Designing a minibinder against a Bacteroidota NAD(P)-binding domain

The target is an NAD(P)-binding domain-containing protein from Bacteroidota, possibly just one domain of it. Its site combines hydrophobic side chains from helices and strands with loops that carry several polar groups.

The target sequence is: MNIGIIGAGLIGKTLAKKLSDSGHTVSLADAKGVSEILDIANDAGAKAVDVGDVFRDLEALILAIPLLRIPELAQTLKGKLDDNVVVVETTNYWPHRDGRIEEIENGTVNSVWVQQQLGRTVVKSL

The starting binder, 63 residues long, is: NPENFTPEQRRNYIALVIVGVLYASQHPDASAEEIFREVARSLGIPEDTLPAVREAFLEDMRR

Predicted starting complex, target first:
Amino acid sequence: MNIGIIGAGLIGKTLAKKLSDSGHTVSLADAKGVSEILDIANDAGAKAVDVGDVFRDLEALILAIPLLRIPELAQTLKGKLDDNVVVVETTNYWPHRDGRIEEIENGTVNSVWVQQQLGRTVVKSL
Amino acid sequence: NPENFTPEQRRNYIALVIVGVLYASQHPDASAEEIFREVARSLGIPEDTLPAVREAFLEDMRR
């Protein structure tokens, strides 16, 4: 299956390797750019791509970035994802790391907040 | 077998594989069957209604 991953941190690179080893085609993107993640992607068996190019021909998109980065990503995503793409979010909310998000502090569940930012349904990882 | 999935089966399989891989990384002692059961429960997918999806998932997790 054609899988895009945004975020080349620990979760993102672990998923990239496991999914590539299972025979899936994985594209890995990170805001740092292709040159910064080329070795990580190659070691995982994934293709390093720019964030702007990761959305092509996807069956699934995995978000492995901090919650504070989701609003910026939502702007980049606007109009680029087919409605049939399964979006999986893997993020945890840690306000000391991610900054304070008022909607979440006021009781909005993290995955609901991510859906609101993206304007589409997402699958929450465990 | 995944080539013959309905759109619903395909979405469920995709979600199970991705969430299952993350669950497996956090639970190194879990069997593929345990991973399927726990992830299907968490996603609200009845494990007895998708035998083809279950079989495809278990084969994928053995790699």

Nothing here is measured: the structures and outcomes all come from computational prediction.

The binder's first helix makes most of the starting contacts. R11, I14 and V17 cover the target's M1 and V86, A15 meets target V123, and I18 rests on target I62 and V88. V19 lies against target S125 and L126, while V21 and L22 face a target helix. From the third helix, D60 hydrogen-bonds to target H24. Each design is made from the best binder so far, called the parent, and every substitution is in the binder.

What happens with R to P at position 11, Y to L at 23 and D to N at 60? The combination is predicted to diminish binding, and the design cannot be placed reliably on the target. In the parent, R11 touches target V86, D60 bonds to target H24, and Y23 has no lasting contact. Proline may disrupt the first helix, but its effect cannot be separated from the others.

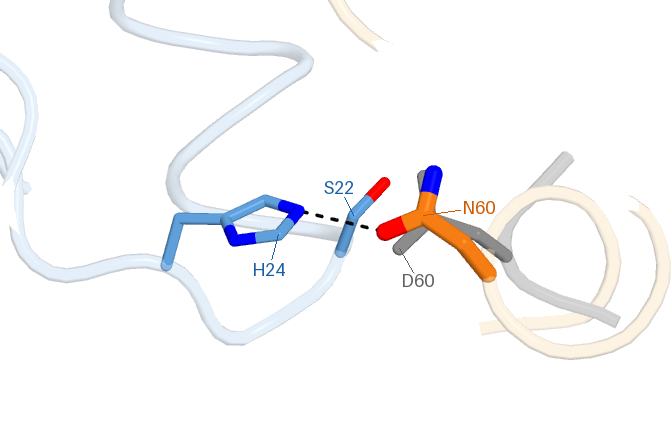
D to N at position 60 near target S22 and H24, with the old side chain gray, the new one orange and target residues blue. The close-ups each come from a single predicted structure, whose polar contacts are dashed; the description keeps to bonds found in a majority of the models.

Does reversing the terminal charge, R to D at position 63, matter? Predicted binding is about the same, so the parent stays. R63 only grazes target D21 and S22, and aspartate finds no steady partner, so there seems little to lose.

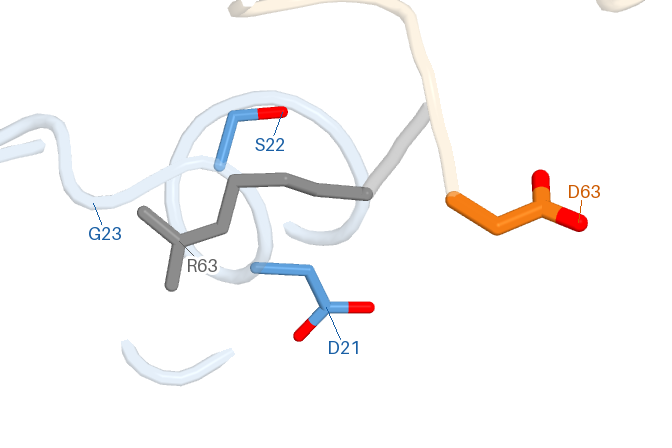
R to D at position 63, with target D21, S22 and G23.

What about A to E at position 52, in the third helix? It is predicted to be harmless, but brings no gain and is not kept. Neither side chain engages the target consistently, which probably explains the tolerance for charge.

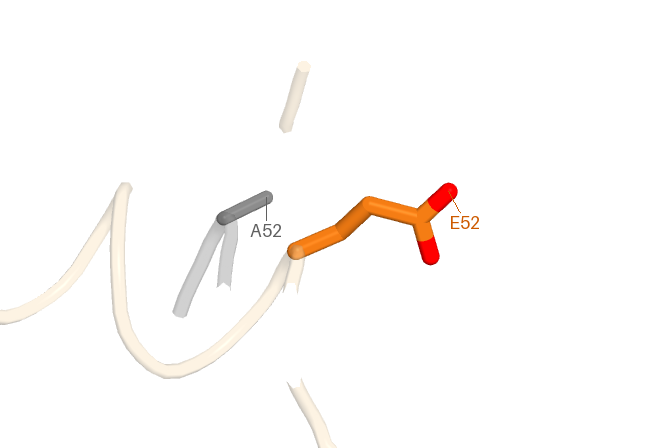
A to E at position 52, with no target residue near enough to draw.

How does V to A at position 21 fare? It is predicted to boost binding, and this design becomes the parent. Valine lies against target L15 and K18, whereas alanine meets target L19, and the binder's V17 gains contact with target H24. The smaller side chain may let the helices settle closer, and alanine also suits a helix better than branched valine.

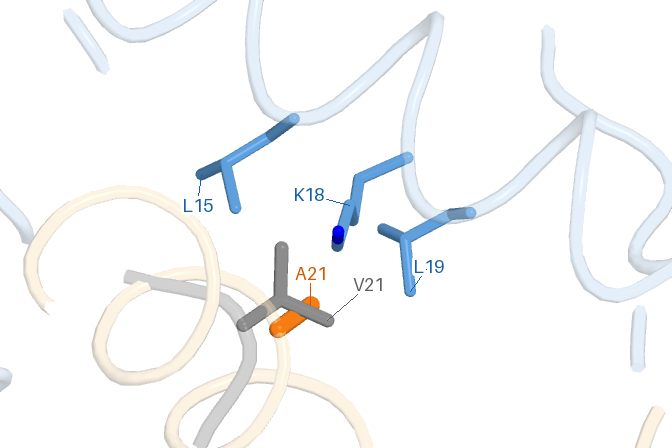
V to A at position 21, with target L15, K18 and L19.

What comes of S to T at position 31, E to T at 38 and T to N at 49? The design is superior by the score, and all three are carried forward. These positions, in a loop and the second and third helices, have no steady target contact before or after. Elsewhere, S42 regains its contact with target L126, and R63 hydrogen-bonds to the backbone of target S22. The benefit may be indirect, and no single substitution can claim it.

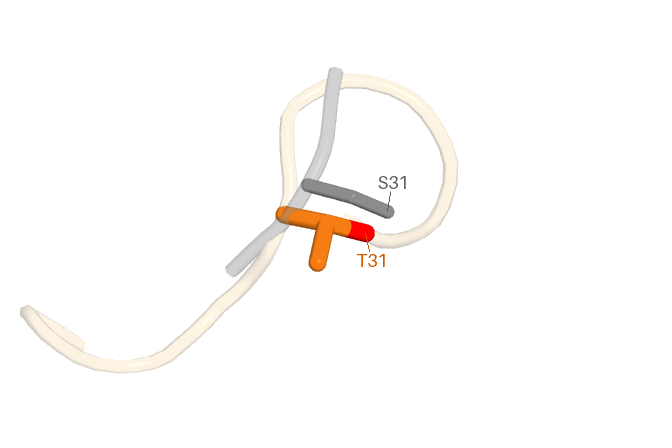
S to T at position 31, with no target residue within drawing range.

And A to G at position 21, L to D at 22 and Y to R at 23? Together they are predicted to weaken binding greatly, leaving no dependable bound arrangement. In this parent, A21 contacts target K18 and L19, L22 contacts target L15, and Y23 now reaches target L126. Charges probably suit these leucines poorly, and glycine may loosen the helix.

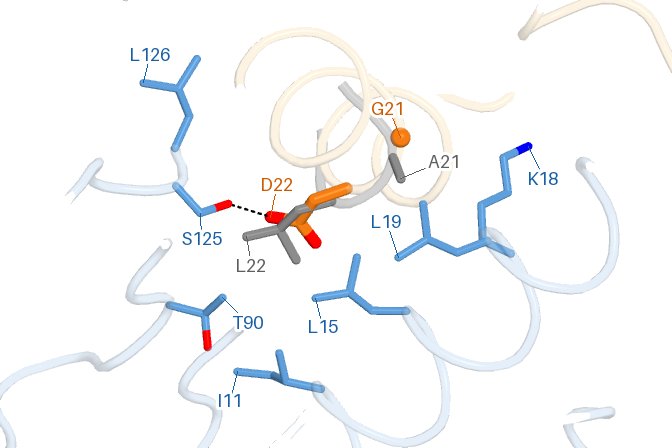
L to D at position 22 and A to G at 21, with target residues including L15, K18 and L19.

What do D to F at position 60 and R to K at 63 produce? The result is a poorer predicted binder. Phenylalanine rests on target L19 and S22 but gives up the hydrogen bond to target H24. Lysine still touches target S22 without bonding to its backbone. The binder's R10 also loses a bond to the backbone of target N84, so the added hydrophobic contact apparently fails to repay the polar losses.

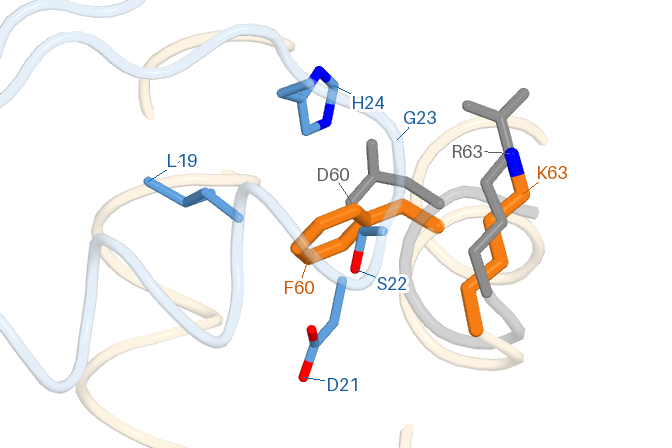
D to F at position 60 and R to K at 63, with target residues including L19, S22 and H24.

How does the interface respond to A to R at position 15? This substitution is predicted to be very harmful. Both side chains touch target V123, but R10 again loses its bond to target N84. A long, charged residue may fit badly against this valine and shift the helix.

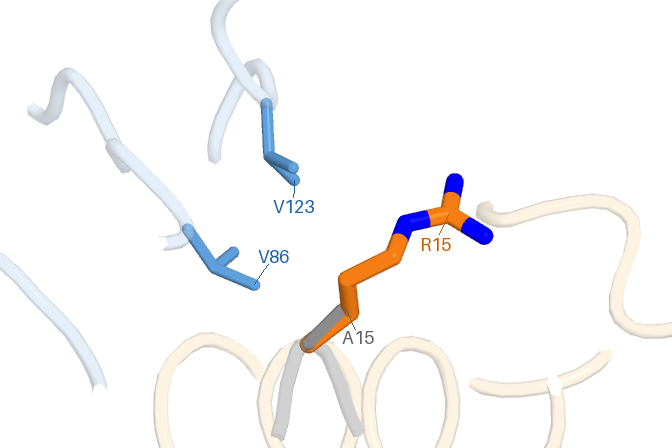
A to R at position 15, with target V86 and V123.

What follows from N to S at position 1 and D to E at 60? The pair is predicted to strengthen binding, and both enter the parent. Position 1 has no steady contact either way. Glutamate keeps the hydrogen bond to target H24 and also lies against that residue, although V17 loses touch with it. The extra methylene plausibly improves the fit, but is not tested alone.

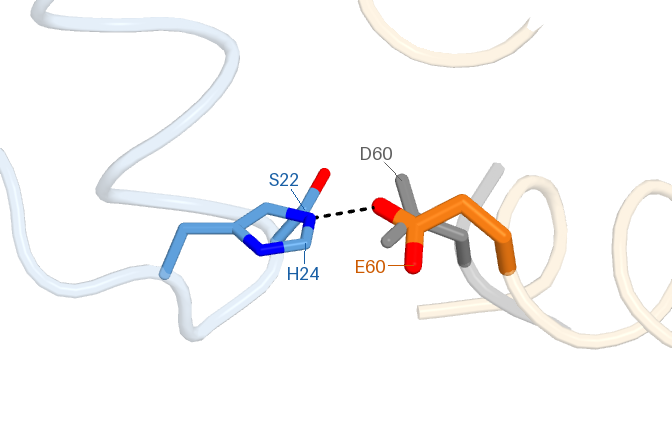
D to E at position 60, with target S22 and H24.

Where do I to N at position 18, V to D at 19 and R to S at 63 lead? The design is far inferior by the score, and its placement is uncertain. The parent's I18 covers target I62 and V88, V19 meets target S125, and R63 touches target S22. Burying polar groups in place of the two hydrophobic residues would cost them their water, a likely source of the decline.

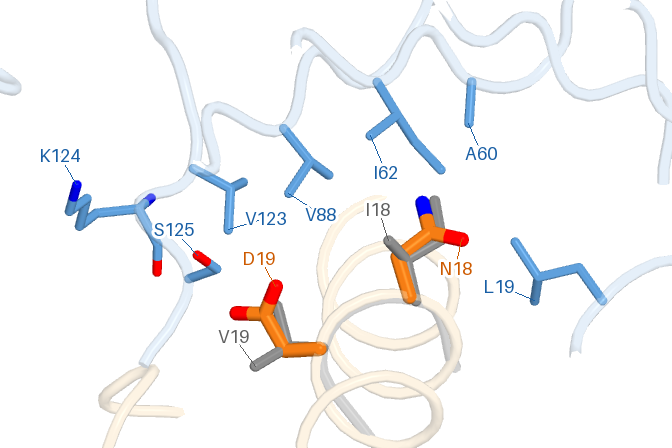
I to N at position 18 and V to D at 19, overlaid on the parent's pose, with target residues including I62, V88 and S125.

How about I to M at position 18, V to S at 19 and E to K at 60? These are predicted to diminish binding sharply. Methionine keeps isoleucine's partners and adds target I3 and L19, while serine trades contact with target S125 for a backbone bond to target L126. Lysine touches target G23 and H24 without glutamate's hydrogen bond, and A15, A21 and Y23 each lose a contact. New contacts can evidently accompany a poorer overall fit.

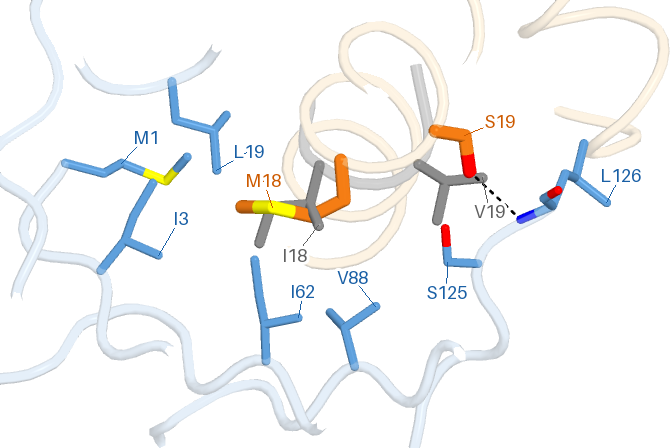
I to M at position 18 and V to S at 19, with target residues including I3, I62, V88 and L126.

What does Y to L at position 23 do alone? It is predicted to be harmful. Both residues lean on target L126, and R10 even gains a salt bridge to target E59, so the contacts do not explain the result. Tyrosine's broad ring may cover this spot better.

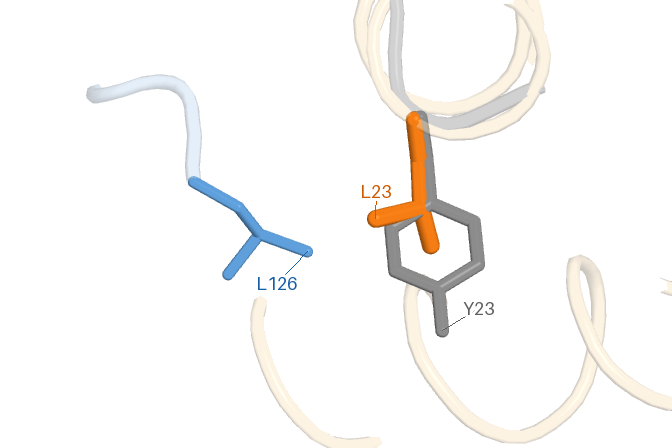
Y to L at position 23, with target L126.

What is the effect of E to I at position 60? It gives a much poorer predicted binder. Isoleucine still touches target H24 but cannot hydrogen-bond to it, and A21 loses contact with target K18. This lone substitution suggests that the histidine needs a polar partner.

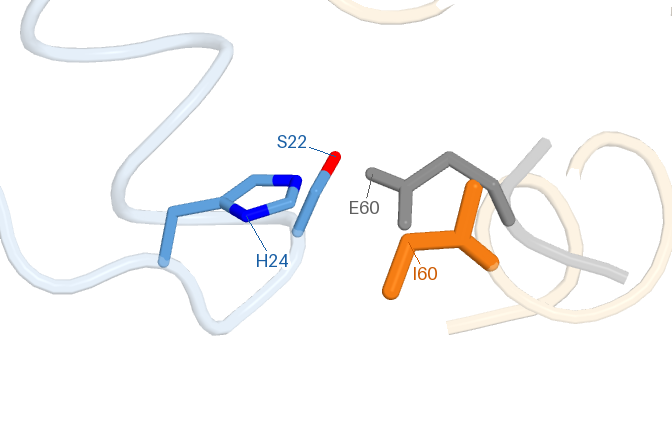
E to I at position 60, with target S22 and H24.

How do R to K at position 10, I to M at 14 and R to H at 63 play out? They are predicted to weaken binding substantially. Lysine loses arginine's bond to the backbone of target N84, and histidine only brushes target D21 and S22. Methionine retains target M1 and V86 and adds target E59. Arginine's reach may matter beyond its charge, though any of the three could contribute.

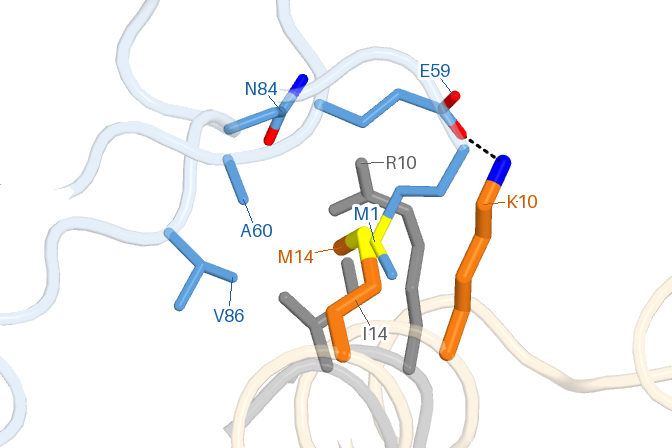
I to M at position 14 and R to K at 10, with target M1, E59, A60, N84 and V86.

What of R to A at position 10, I to F at 18 and R to D at 63? By the score this design is far inferior, and no convincing complex emerges. Alanine cannot make arginine's bond to target N84, and phenylalanine may crowd target I62 and V88. Aspartate replaces a residue touching target S22, but was neutral in an earlier parent, making the other two likelier causes.

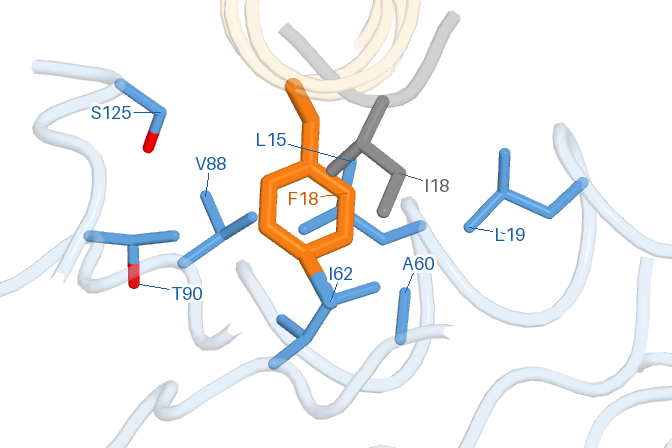
I to F at position 18, with target residues including L19, I62 and V88.

What results from L to P at position 22, E to D at 60 and R to K at 63? The set is predicted to diminish binding greatly. Leucine only skims target I11, L15 and S125, while proline sits against that L15. Aspartate keeps the bond to target H24 but loses glutamate's packing, and lysine stays on target S22. Despite new contacts elsewhere, proline may distort the main binding helix.

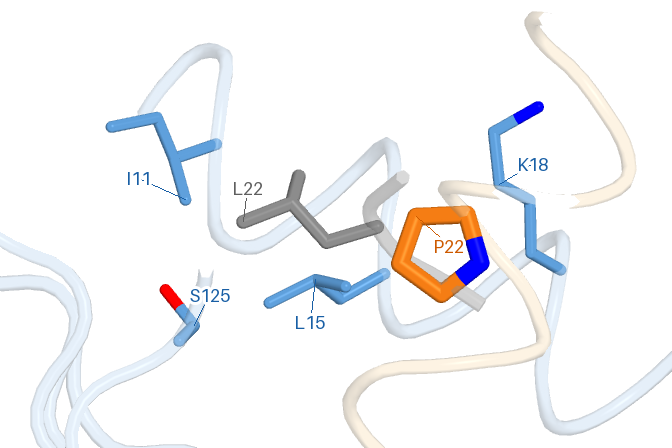
L to P at position 22, with target I11, L15, K18 and S125.

The best design, a far better predicted binder than the start, carries N to S at position 1, V to A at 21, S to T at 31, E to T at 38, T to N at 49 and D to E at 60.

Its sequence is: SPENFTPEQRRNYIALVIVGALYASQHPDATAEEIFRTVARSLGIPEDNLPAVREAFLEEMRR

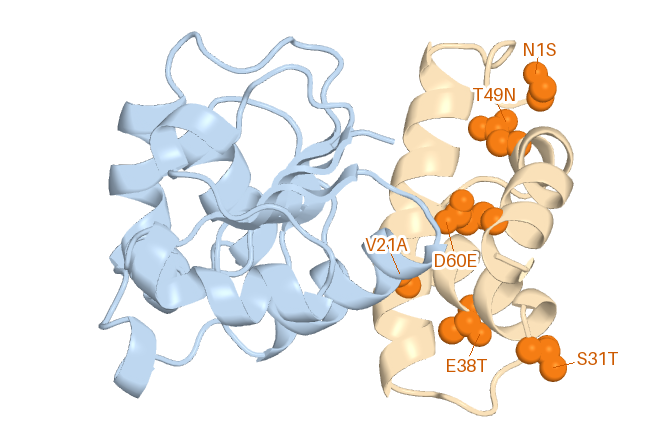
The final complex, with the target pale blue, the binder pale orange and side chains that differ from the start as orange spheres.

What, then, does this target want? The predictions favor an intact first helix that lays hydrophobic I14, V17 and I18 across target M1, I62, V86 and V88, with V19 and aromatic Y23 against target S125 and L126. They prefer small alanines at positions 15 and 21. Around this core, they favor arginine at 10 for the backbone of target N84 and glutamate at 60 for target H24. They disfavor arginine at 15, leucine at 23 and loss of the hydrogen bond at 60. On the less certain evidence of combined substitutions, they also argue against proline in the first helix and against polar or bulkier replacements on its hydrophobic face.